# An antibody Fv against the methyltransferase TehB

The binder covers a patch of TehB, a putative bacterial S-adenosyl-L-methionine-dependent methyltransferase, where an acidic helical stretch runs between hydrophobic side chains and a rim of lysines. All structures and binding effects described here come from computation, with none measured in a laboratory.

Target sequence: MWDERYNEDEYVYGKLPNDFLAENYEVIPKGKVLSLAEGEGRNAVFLALQGYDVTAVDASKIGLEKAQKLAEEKGVKITTILANLEDFEIQPESWDGIVSIFCPLTEQARQTLHQKVIQGLKENGIFLLEAYTPEQIEFGTGGGKSADYMTSKESLEKDIQALKILKLHKIVRRVVEGKYHTGMASVVQLIAVKA

Starting Fv: VH: EVQLVESGGGLVQPKGSLKLSCAASGFIFSFHFMNWVRQAPGKGLEWVARIGIKSVNYVTYYADSVKDRFTISRDDSQSMLYLQMNNLKTEDTAMYYCVRNMDGYWGQGTSVTVSS VL: DIQMTQSPASLSASVGETVTITCRASGNVDILVAWFQQKQGKSPQLLVYNANFLEDGVPSRFSGSGSGTQYSLKINSLQPEDFGSYYCQHFLSVPRTFGGGTKLEIK

Binder residues are marked HC (heavy chain) or LC (light chain), and unmarked residues belong to TehB. Numbering is sequential along each chain. Each trial is compared with the baseline, the best design so far.

## CDR-H1 and its surroundings

Before HC H32D with LC E55L/F91Y goes on the order sheet, does it hurt binding?

Yes, predicted binding suffers greatly. In the baseline, HC His32 hydrogen-bonds to the Leu49 backbone, LC Glu55 forms a salt bridge with Lys30, and LC Phe91 grazes Glu26 and Val27. The variant cannot be placed reliably. Leucine cannot keep the salt bridge, and aspartate brings negative charge toward an acidic patch, but the three effects cannot be separated.

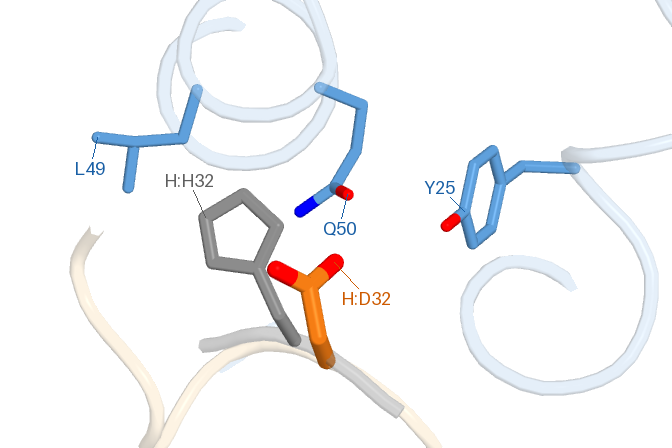
HC H32D is shown near Tyr25, Leu49 and Gln50, with the old side chain gray, the new one orange and target residues blue. Dashes in these pictures mark polar contacts in a single prediction; the text goes by what most predictions agree on, which may be fewer bonds.

What does HC F33Y do to affinity?

It sharply lowers predicted affinity. HC Phe33 rests against Ala22 and Glu23, and with tyrosine no dependable binding arrangement emerges. Only a hydroxyl is added, so there may be no room for a longer side chain against this helix.

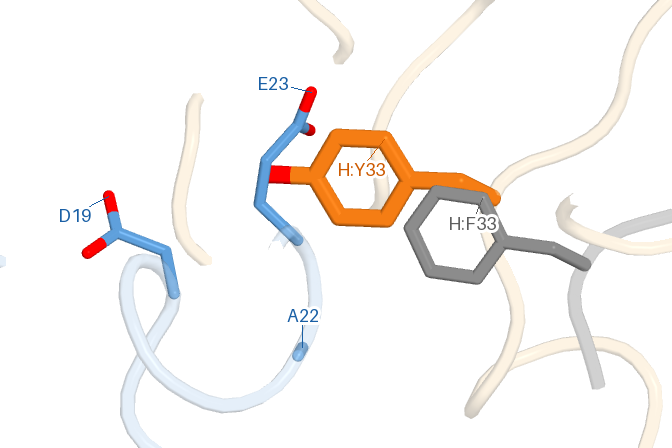
HC F33Y is shown with Asp19, Ala22 and Glu23.

## The heavy-chain loops and neighbouring light-chain sites

Would HC S30D/F31Y/V56L/N101S bind more weakly than the baseline, or more strongly?

More strongly, the prediction says. In CDR-H1, HC Tyr31 trades the phenylalanine's contacts with Leu16 and Lys74 for Phe46, keeping Leu49 and the backbone hydrogen bond to Gln50. HC position 30 makes no lasting contact either way. In CDR-H2, the longer HC Leu56 adds Ala22 to Asp19 and Glu23, although its neighbours lose some packing.

In CDR-H3, HC Ser101 keeps the hydrogen bond to Tyr25 and gives up Gln50, which HC His32 now bonds to. HC Met102 gains packing and a backbone hydrogen bond with Glu26. No single change can be credited, and all four enter the baseline.

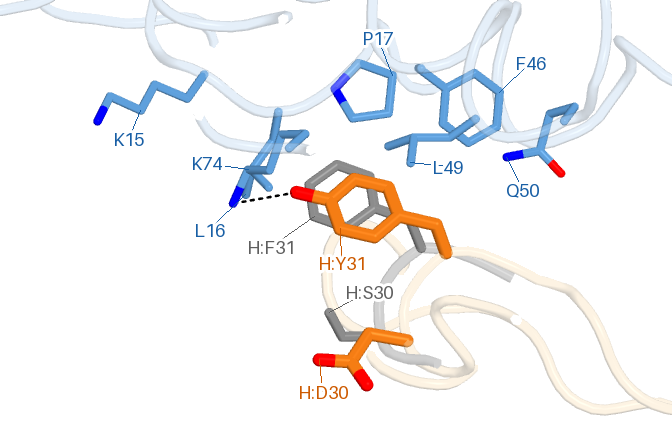
HC S30D/F31Y is shown with Leu16, Phe46, Leu49, Gln50 and Lys74.

Does HC I53V/S101T with LC N28S/N52L hurt binding?

Yes, modelled binding weakens. HC Thr101 loses the serine's hydrogen bond to Tyr25, perhaps because its extra methyl misaligns the hydroxyl. LC Leu52 cannot keep the asparagine's bond to Asn124. The shorter HC Val53 and LC Ser28 also give up faint contacts, so any of these losses may contribute.

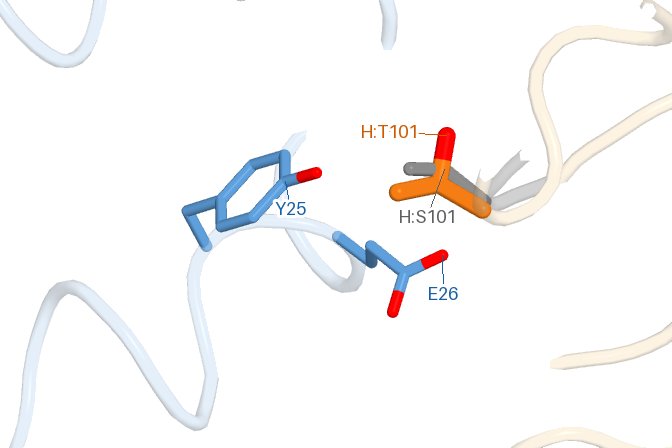
HC S101T is shown beside Tyr25 and Glu26.

How does HC F33D/L56Q/S101L with LC R96N affect affinity?

Predicted affinity falls steeply, and no trustworthy complex forms. The changes replace two side chains lying against the acidic helix, the hydroxyl bonded to Tyr25, and the LC Arg96 salt bridge to Glu26. Removing a positive charge while adding a negative one plausibly suits this surface poorly.

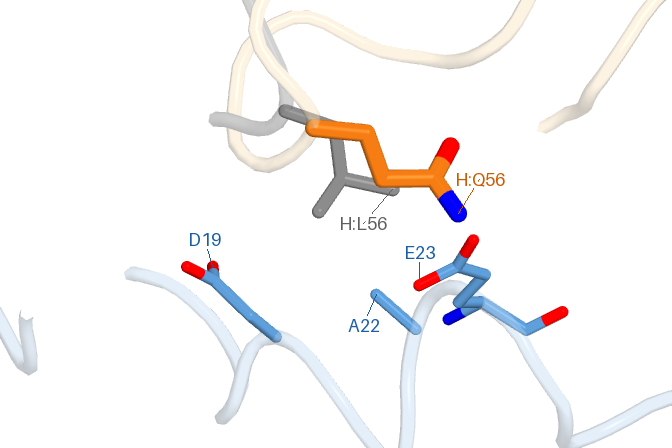
HC L56Q, laid onto the earlier design's pose, is shown with Asp19, Ala22 and Glu23.

Would HC L56N/S101K with LC F53S be a weaker or a stronger binder?

Much weaker, most likely. HC Asn56 keeps only Asp19 of the leucine's three partners, and HC Lys101 bonds to the Gln50 backbone instead of Tyr25. LC Ser53 loses the ring's packing against Pro29 and Asn124, while LC Asn50 also slips off Pro29. New CDR-H2 contacts with Leu16 and Pro17 apparently do not compensate.

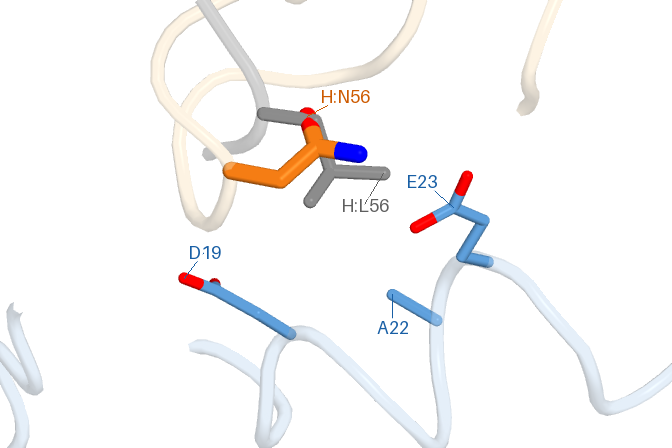
HC L56N is shown alongside Asp19, Ala22 and Glu23.

## CDR-L1 at the target's strands

Before LC L32F is ordered, should we expect it to hurt binding?

No, it is essentially neutral in the prediction. The larger ring in CDR-L1 keeps Val27 and reaches Leu166, but LC Ile31 loses its packing on Asn124 and LC Asn50 its packing on Pro29. The gain and losses may cancel, and the baseline keeps leucine.

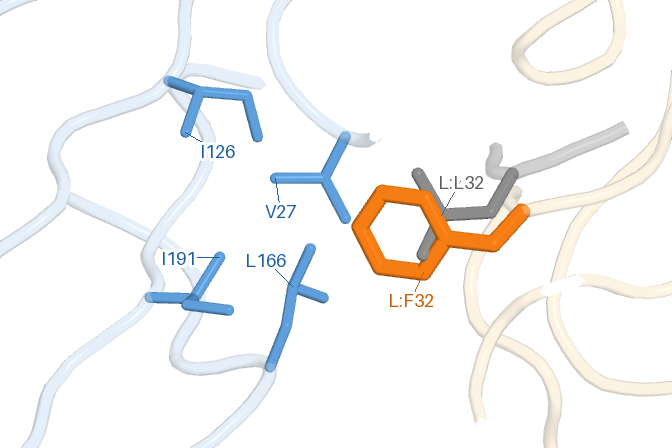
LC L32F is shown with Val27, Ile126, Leu166 and Ile191.

## The acidic helix and its flanks

What does HC L56N alone do to affinity?

It lowers computed affinity. The asparagine keeps Asp19 and hydrogen-bonds to Glu23 but leaves Ala22, while nearby HC residues gain contacts with Lys15, Leu16 and Pro17. These contacts do not clearly explain the decline. It is milder than when HC S101K and LC F53S accompany this change, suggesting that one or both add harm.

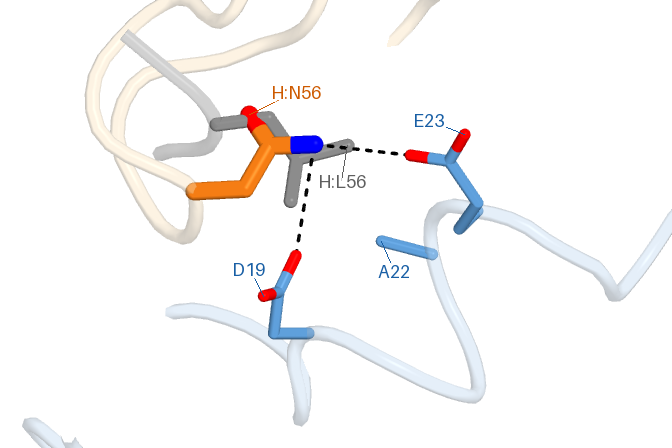
HC L56N is shown against Asp19, Ala22 and Glu23.

Would HC I28E/Y31L/S55I bind more weakly or more strongly?

Far more weakly, by prediction, with no reliable placement on TehB. In the baseline, HC Ile28 lies against Leu49 and Lys74, HC Tyr31 covers Phe46 and Leu49, and HC Ser55 touches Leu16. Adding a charge and removing a ring may spoil this largely hydrophobic contact, though the bulkier HC Ile55 could also be responsible.

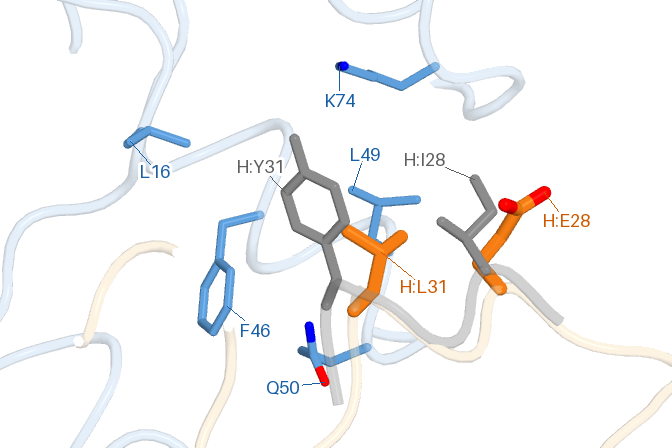
HC I28E/Y31L, laid onto the earlier design's pose, is shown with Leu16, Phe46, Leu49, Gln50 and Lys74.

Does HC F33D/R50Y with LC D30E/Y49F hurt binding?

Yes, expected binding suffers badly. HC Tyr50 loses the arginine's salt bridge to Glu26, and HC Asp33 places a like charge near that same glutamate. LC Glu30 still touches Leu166 but loses the Lys164 salt bridge, while LC Phe49 keeps Pro29 and loses Lys30. Poorer charge matching is a plausible cause.

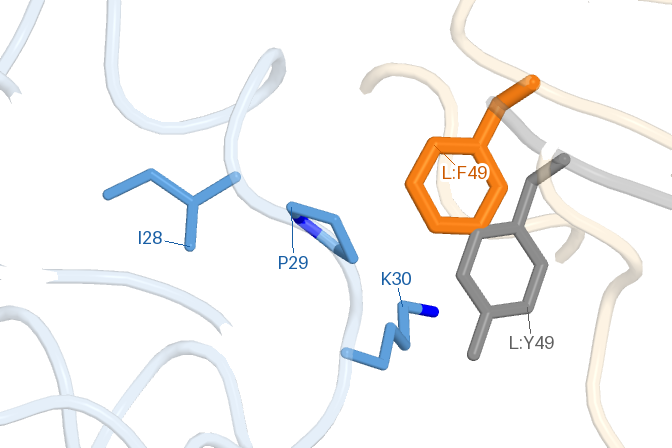
LC Y49F is shown with Ile28, Pro29 and Lys30.

What happens to affinity with HC F33N?

Predicted affinity rises. In place of the ring's packing against Ala22 and Glu23, the asparagine hydrogen-bonds to the Ala22 backbone. LC Asp30 also gains packing on Lys164. A compact, neutral amide seems to suit this spot, avoiding both tyrosine's length and aspartate's charge. The change joins the baseline.

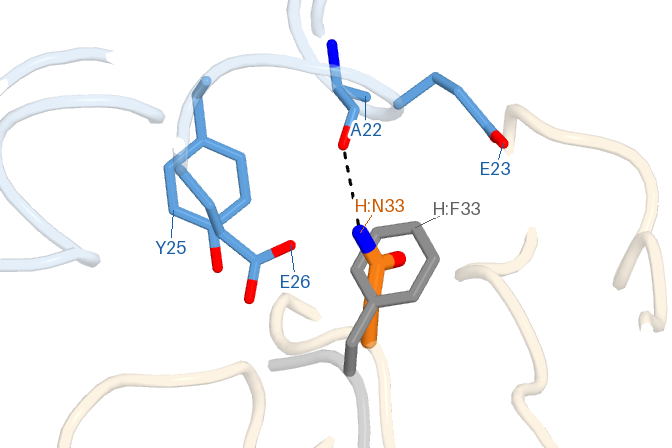
HC F33N is shown with Ala22, Glu23, Tyr25 and Glu26.

Would HC L56H weaken or strengthen binding?

It is predicted to weaken it greatly. Histidine still touches Asp19 and Glu23 but loses Ala22. Its rigid ring may fit the helix poorly, although so small a difference in contacts does not account for the size of the drop.

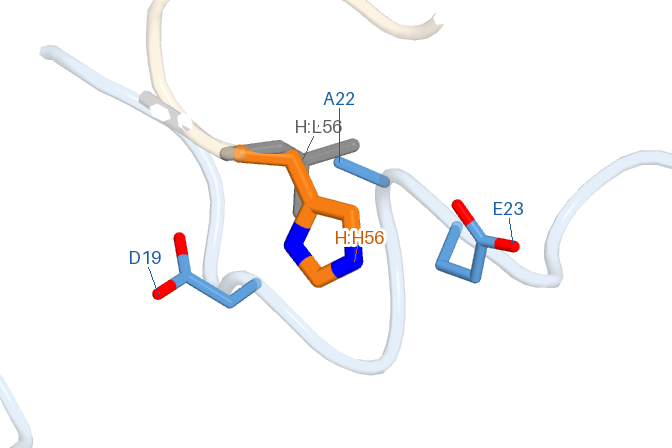
HC L56H is shown with Asp19, Ala22 and Glu23.

## Where CDR-H1 and CDR-H2 meet the target

Before HC H32F goes on the order sheet, does it hurt binding?

No, modelled binding stays about level. Phenylalanine lies against Gln50 as histidine does, without the hydrogen bond, and LC Ile31 loses a contact with Val193. That hydrogen bond appears dispensable, and the baseline stays as it is.

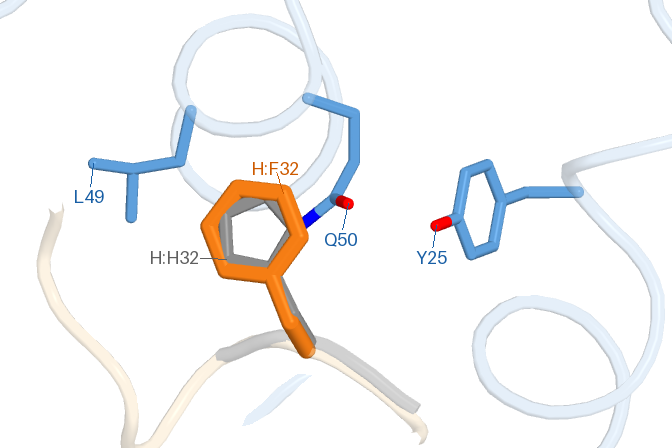
HC H32F is shown with Tyr25, Leu49 and Gln50.

What does HC H32F/S55T/L56S do to affinity?

It raises predicted affinity. HC Phe32 again rests on Gln50. HC Thr55 shifts from Leu16 to Pro17, packing against it and bonding to its backbone. HC Ser56 gives up Asp19 and Ala22 but hydrogen-bonds to Glu23. HC Ile53 now packs against Ala22 and Phe46, and HC Lys54 against Leu16, so the small serine may let the loop settle closer.

Since HC H32F is neutral alone, the gain probably involves the CDR-H2 pair, whose effects are not separated. All three changes are kept.

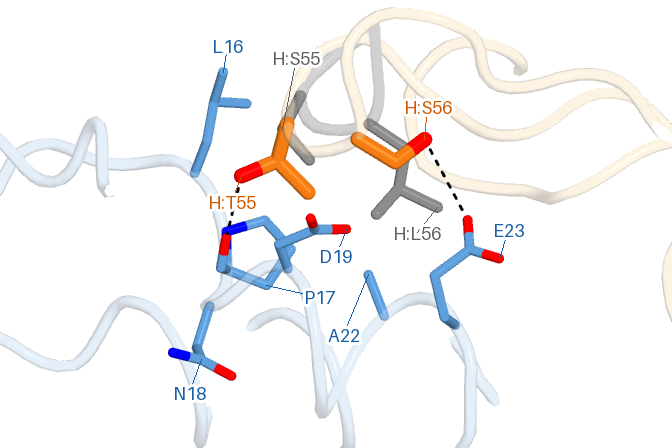
HC S55T/L56S is shown with Leu16, Pro17, Asp19, Ala22 and Glu23.

## The whole interface

The best design carries HC S30D/F31Y/H32F/F33N/S55T/V56S/N101S and the original LC. Its interface is modelled with confidence, and its predicted binding is far better than the starting design's.

Final Fv: VH: EVQLVESGGGLVQPKGSLKLSCAASGFIFDYFNMNWVRQAPGKGLEWVARIGIKTSNYVTYYADSVKDRFTISRDDSQSMLYLQMNNLKTEDTAMYYCVRSMDGYWGQGTSVTVSS VL: DIQMTQSPASLSASVGETVTITCRASGNVDILVAWFQQKQGKSPQLLVYNANFLEDGVPSRFSGSGSGTQYSLKINSLQPEDFGSYYCQHFLSVPRTFGGGTKLEIK

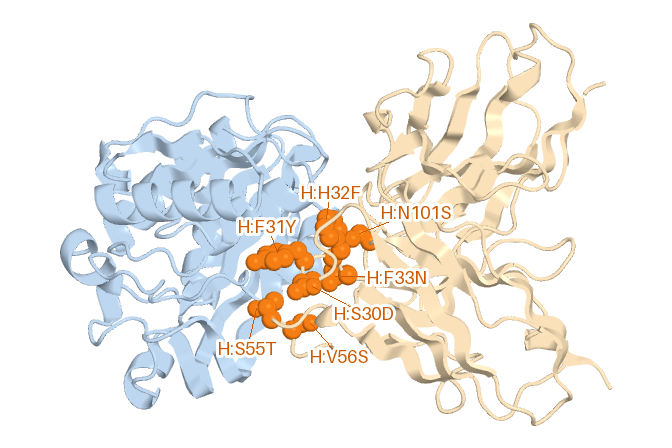
The final complex is shown with TehB pale blue, the binder pale orange and side chains that differ from the start as orange spheres.

The predictions favor matched charges: HC Arg50 and LC Arg96 at Glu26, LC Glu55 at Lys30, and LC Asp30 at Lys164. They also favor hydrophobic or aromatic cover from HC Tyr31 and HC Ile53 around Phe46, and from LC Tyr49 and LC Phe53 on Pro29. Most of these preferences are inferred from contacts and grouped changes.

Along the acidic helix and the loop before it, the predictions favor compact, neutral hydrogen-bonding groups: HC Asn33 for the Ala22 backbone, HC Thr55 for the Pro17 backbone, HC Ser56 for Glu23 and HC Ser101 for Tyr25. They argue against tyrosine at HC position 33 and histidine or asparagine at HC position 56 and, less directly, against placing negative charge near Glu26 or removing its arginine partners.